# A nanobody against Roseburia sigma factor SigM

The binder covers a mostly helical surface of the RNA polymerase sigma factor SigM from Roseburia, where nonpolar side chains lie among charged ones and short loops adjoin the helices.

Target sequence: MNKQLLEHYIEAYGTDIYSFCIRLTQNRELAEELYQDTFLAMCEKEDWKEEENVKSYLLGITIKLWQNRKRKFAWRKRIAAEIPLSKEQGLEAFSADENLEQHMVSKEEQEAVWKAVYKLPEQLRIVILLYYMEDFKVAEIAEKLSLSISNVKSKLMRARRYLKQELEDFII

Starting nanobody (VHH): QLQLVESGGGLVQAGGSMRLSCAASRNINLYYMGWHRQAPGKQRELVAKILFNRTNYADSVKGRFTISRDNTKNTVYLQMNSLKVEDTAVYYCAALDILNGQEYWGQGTQVTVSS

Co-folded model of the target and the binder:
């Protein structure tokens, strides 16, 4: 894959992929590594075909890297600096809008919500992010995670129940 | 991506009641939903918000307004009772995606309370 095509996909999908990474890991260093490794892995694939859904393909790479993160992260730290990172990508996810009077929730409330999502067990967190944040259908999630459709539905239900319990006790 | 459409606004006499509806274009289970209003010459202000079963109200509407949601219809409601002239405003439905922090706003519906 040439550099111009890589830059195009980073511009088109980079913010979305980074937002997913930051929500999944809630650690800036890990999210940046996962993000860079996702695009690096796409760049190294010579048989990749543009006809496929690019976002689904990128998130497929991200999922596999997340599942093998210790081995992949250690190996890729040396070369990750060669992948351009847009300053606008994902930084909005942690940069609260300072005009809080016009927003639905306070910065404190928003942080509580993000912490509740992070407290989900990993297998629940990735499923709920793919379904609600990335708009994957249950069947797509099942395929990407090598789970049954019923297992994905069960994980979604448990994740929603957990978030409801965590956030209903929060005093607004 | 998420579209919000308000309905139910209009003219009502002081002391009356009105119900606003906000239809969402998709599932709202993991959205902070709410109503804001903007009176002429004033800043937009929060009226009520709801996440799961937890609600919060502006002091000026407590006891008079009730927010509720029906996740099976992807709809949020604002029941407004004992309306006052100072409740006259454009009422906006708003949503916050709790997973990615994105906010969405409707176009608003006018509520006019006549004395």

Numbering runs sequentially along each chain and follows no antibody scheme. All structures and shifts in binding are computed predictions, untested by experiment. Each variant is built on and compared with the working design, the best so far.

## Contacts of the three CDR loops

What follows from R to W at position 54, in CDR2?

Result: The variant ranks worse. R54 lies against target E168 and I172, and with tryptophan the binder cannot be placed reliably. A flexible, positive side chain may suit the neighborhood of E168 better in this design, though the cause is uncertain.

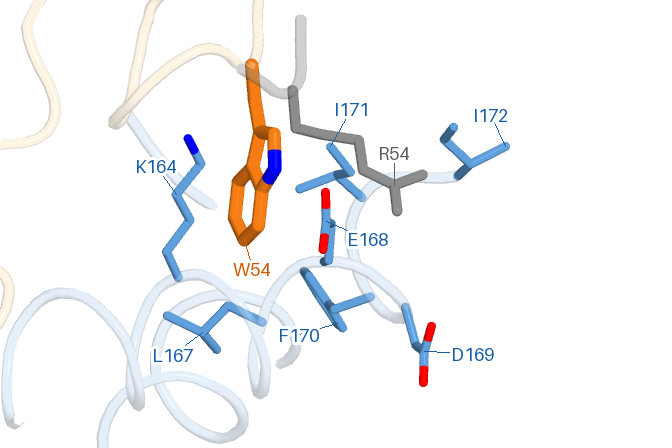
R to W at position 54 near target E168 and I172, with the old side chain gray, the new one orange and target residues blue. In every panel, a dashed line is a polar contact in that particular model; the discussion ignores those that don't recur across predictions.

How does N to D at position 100, in CDR3, fare?

Result: The ranking is about the same, so N100 stays. Asparagine rests on target M133, whereas aspartate makes a backbone hydrogen bond to target R23. Binder N29 also loses contact with target R160, so gains and losses may cancel.

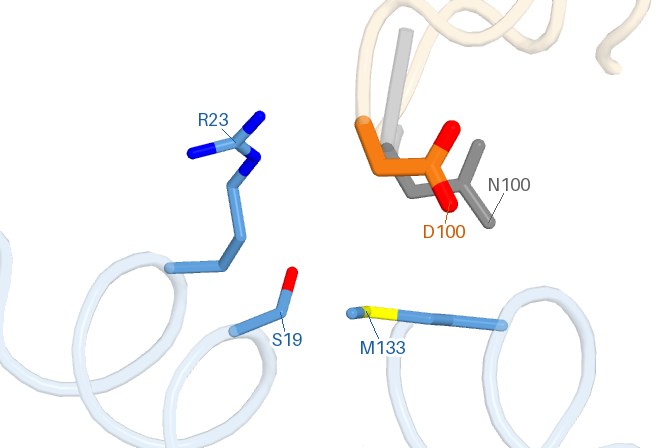
N to D at position 100, with target S19, R23 and M133.

What is the effect of R to L at position 26, in CDR1?

Result: The variant ranks about level and is not kept. Leucine cannot form the salt bridge that R26 makes with target D135, which suggests that this pair is dispensable here. The variant's structure is too uncertain to show whether anything compensates.

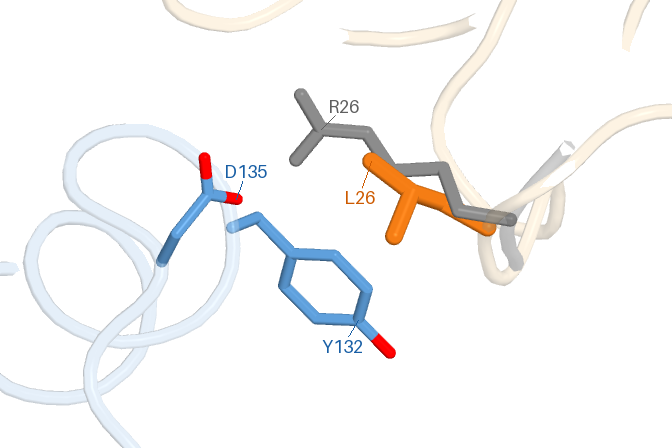
R to L at position 26, beside target Y132 and D135.

What about N to R at position 53, in CDR2?

Result: There is little change in rank, and N53 remains. Asparagine touches target E168, while arginine brings its positive charge close to target K164. Binder K49 loses its salt bridge to target E109, but binder R26 gains hydrogen bonds to the target backbone at D135 and F136, and binder N27 meets target Y131. These shifts plausibly offset one another.

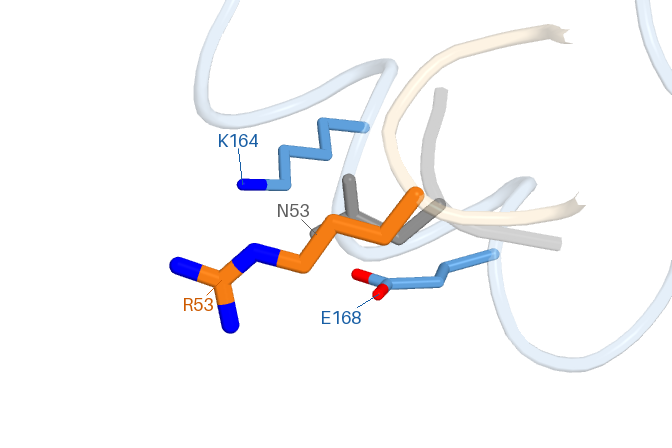
N to R at position 53, with target K164 and E168.

## The nonpolar patches and their borders

How does the design respond to L to H at position 99, in CDR3?

Result: It ranks worse. Binder L99 nestles against target I128, L129 and Y132, with a backbone hydrogen bond to target R23. No dependable structure emerges for histidine, but its polar ring is probably a poorer match for these largely hydrophobic neighbors.

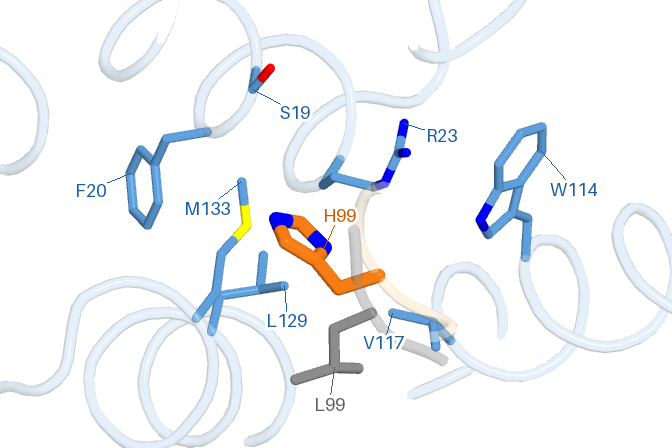
L to H at position 99, overlaid on the earlier design's pose, with target R23, W114, L129 and M133.

Where does F to D at position 52, in CDR2, rank?

Result: Worse than the working design. F52 covers target L163, K164 and L167. Aspartate might in principle pair with the lysine, but it removes the ring and would put a charge beside two leucines. That explanation is an inference, since the new contacts are unresolved.

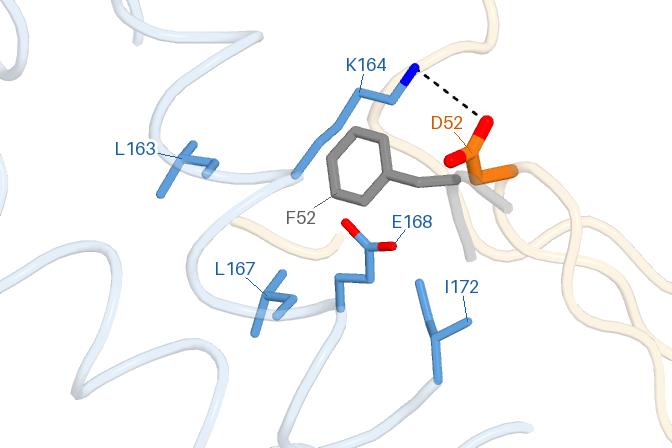
F to D at position 52, near target L163, K164 and L167.

What happens with Y to N at position 32 in CDR1, together with A to Y at positions 94 and 95 in CDR3?

Result: The combination ranks worse. Y32 leans on target V105 and hydrogen bonds to target E109, while A94 sits against target M104 and A95 only grazes it. The variant has no trustworthy placement. Asparagine may be too short, or the tyrosines too bulky, but no single edit can be blamed.

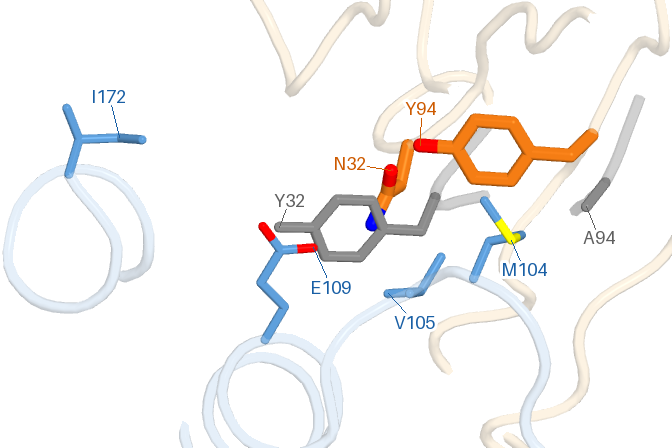
Y to N at position 32 and A to Y at position 94, with target M104, V105 and E109.

What does I to D at position 98, in CDR3, do?

Result: This variant ranks worse. I98 makes a hydrophobic contact with target V113. The aspartate's position is unclear, but pulling a charged group out of water to face a valine would probably be costly.

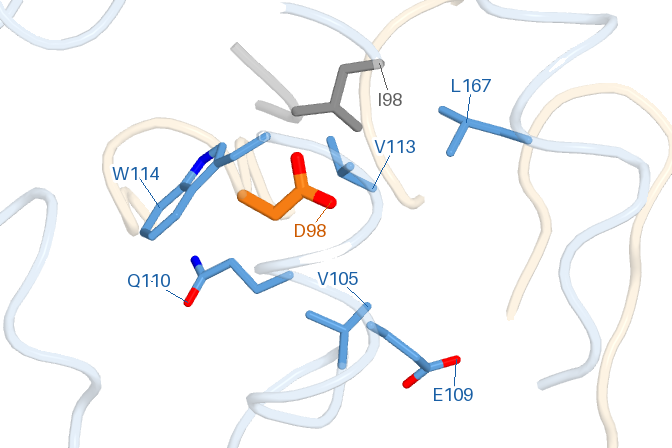
I to D at position 98, laid onto the earlier design's pose, with target V105, E109, Q110 and V113.

How does E to V at position 103, in CDR3, compare?

Result: It ranks better and replaces the start as the working design. Binder E103 touches target H103 and hydrogen bonds to it and to the backbone of target M104. Valine holds no lasting target contact, so the local contacts do not explain the gain. Elsewhere, binder R26 gains a hydrogen bond to the backbone of target F136, binder N27 meets target Y131, and binder F52 leaves target L163. The nanobody may be settling differently.

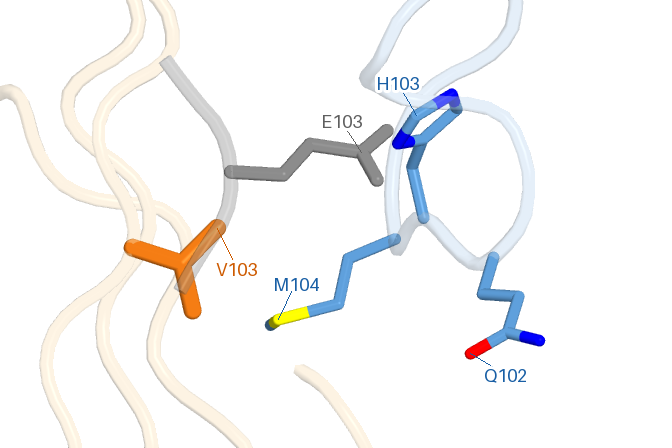
E to V at position 103, beside target Q102, H103 and M104.

What comes of L to Y at position 30, in CDR1?

Result: The variant ranks far worse. In the starting structure, L30 fits among target I128, Y132 and L163. Tyrosine yields no reliable model, but a larger, rigid ring with a polar tip may simply not fit this space.

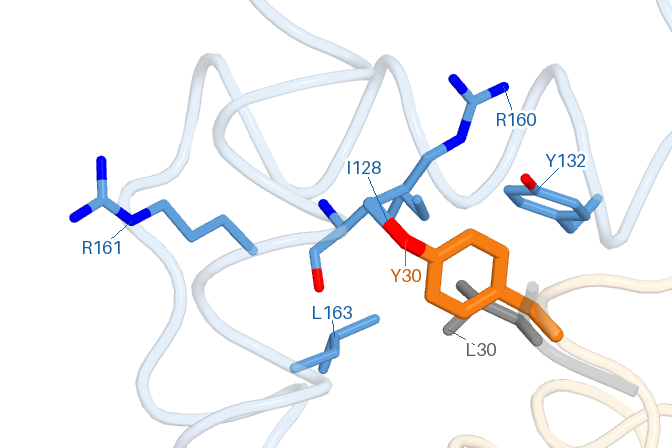
L to Y at position 30, among target I128, Y132, R160 and L163.

## Around the target's C-terminal helix and tail

How do R to L at position 26, Y to R at position 31 and R to K at position 54 fare together?

Result: They rank worse and are dropped. In the working design, R26 contacts target Y131 and D135, forms a salt bridge with D135 and hydrogen bonds to the target backbone at Y131 and F136. Leucine merely brushes D135. Also in CDR1, R31 takes up a salt bridge with D135, at the cost of Y31's contact with target Y132. K54 keeps arginine's contact with target I171 and adds target E168. The replacement salt bridge may not repay the lost hydrogen bonds and packing, which include binder N27 against target R160, but the edits' shares cannot be separated.

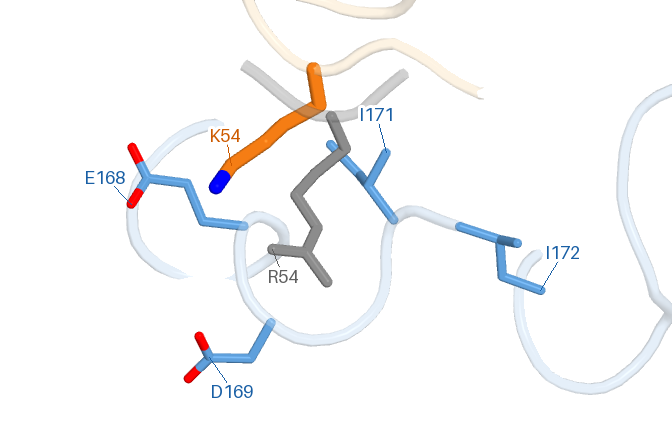
R to K at position 54, with target E168, D169, I171 and I172.

What is the outcome of R to W at position 54, I to L at position 98 and V to F at position 103?

Result: The variant ranks better, and all three edits are carried forward. Position 54 exchanges target I171 for E109 and L167. L98 retains target V113, reaches target V105 and makes a backbone hydrogen bond to target Q110. F103 lies on target M104, where valine had no steady partner, and binder L99 gains target M133. Broader nonpolar contact is a plausible cause. The credit belongs to the set, especially as W54 alone ranks worse in the starting design.

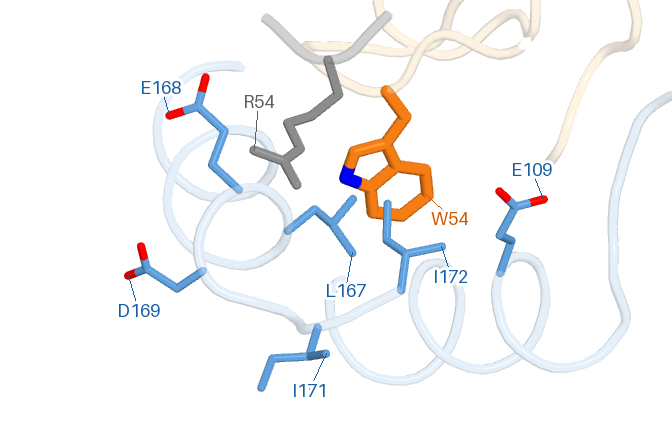
R to W at position 54, near target E109, L167 and I171.

Does N to S at position 53 alter the ranking?

Result: Hardly at all, and the working design keeps N53. The shorter serine only skims target E168, which asparagine rests against, and binder W54 loses target L167. With arginine also neutral earlier, this position seems tolerant of different polar side chains.

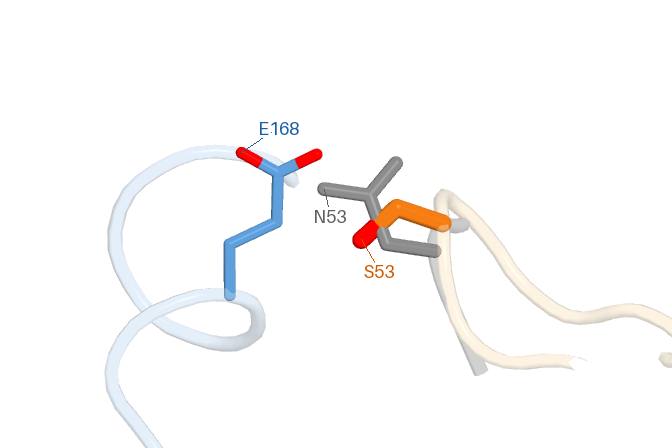
N to S at position 53, beside target E168.

What follows from N to D at position 29, in CDR1?

Result: The variant ranks better, so D29 joins the working design. Both side chains lie against target R160, and the contacts alone show no reason for the gain. Aspartate has nearly the same shape as asparagine, so its attraction to the positive arginine is a reasonable inference.

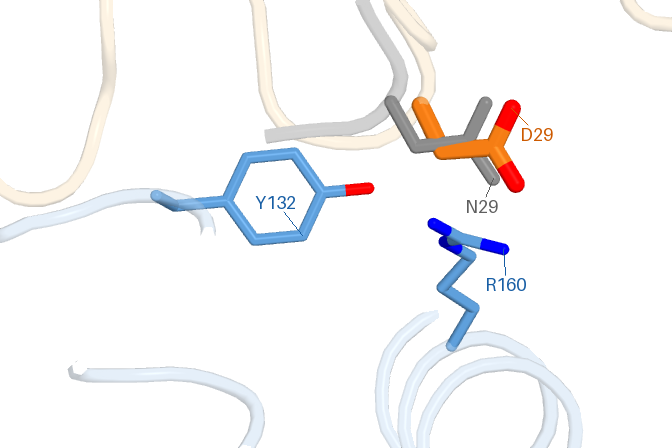
N to D at position 29, with target Y132 and R160.

How does N to Y at position 27, in CDR1, fare?

Result: It ranks better and is kept. N27 touches target Y131 and R160 and hydrogen bonds to target Y132 and R160. Tyrosine gives up those bonds, preserves the packing and a backbone hydrogen bond to Y131, and extends to target L156. Binder D29 now forms a salt bridge with R160, while binder F52 and L98 settle against target L163 and V105, respectively. Binder L30 and L99 lose target I128, and L98 loses its bond to target Q110. The ring's reach and the charge pair probably outweigh these losses.

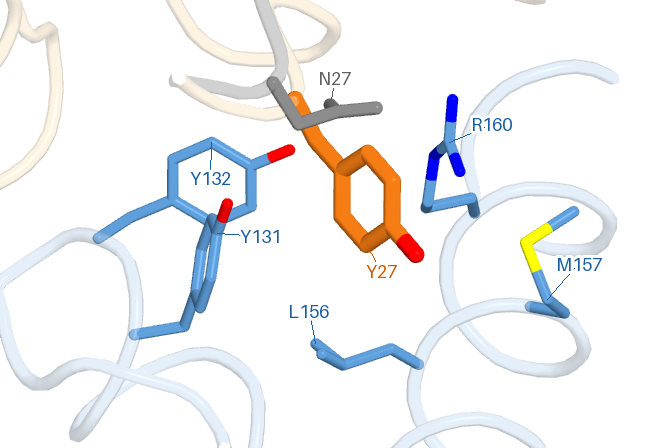
N to Y at position 27, among target Y131, Y132, L156 and R160.

## The whole interface

This working design is the best overall and ranks far better than the start. It carries Y27, D29, W54, L98 and F103.

Final sequence: QLQLVESGGGLVQAGGSMRLSCAASRYIDLYYMGWHRQAPGKQRELVAKILFNWTNYADSVKGRFTISRDNTKNTVYLQMNSLKVEDTAVYYCAALDLLNGQFYWGQGTQVTVSS

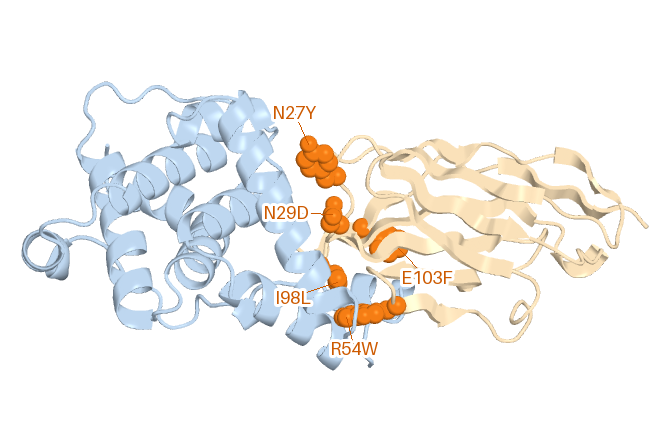
The final complex, with the target pale blue, the binder pale orange and side chains that differ from the start as orange spheres.

The predictions favor a hydrophobic core drawn from all three CDRs: leucine at position 30 against target Y132 and L163, phenylalanine at 52 over target L163 and L167, an aliphatic residue at 98 by target V113, and leucine at 99 against target W114, V117, Y132 and M133.

Around that core, they favor tyrosine at 27 reaching target L156 and a negative charge at 29 beside target R160. Aromatic rings at 54 and 103 are supported only as a set with L98. Binder R26, Y31 and Y32 are reasonable to retain, though the evidence comes from combined edits and replacing R26 alone is neutral. Position 53 accepts the polar alternatives tried, as does position 100.

The changes to avoid, according to the predictions, are aspartate at 52 or 98, histidine at 99, a return to glutamate at 103 despite its hydrogen bonds and, above all, a bulky tyrosine at 30.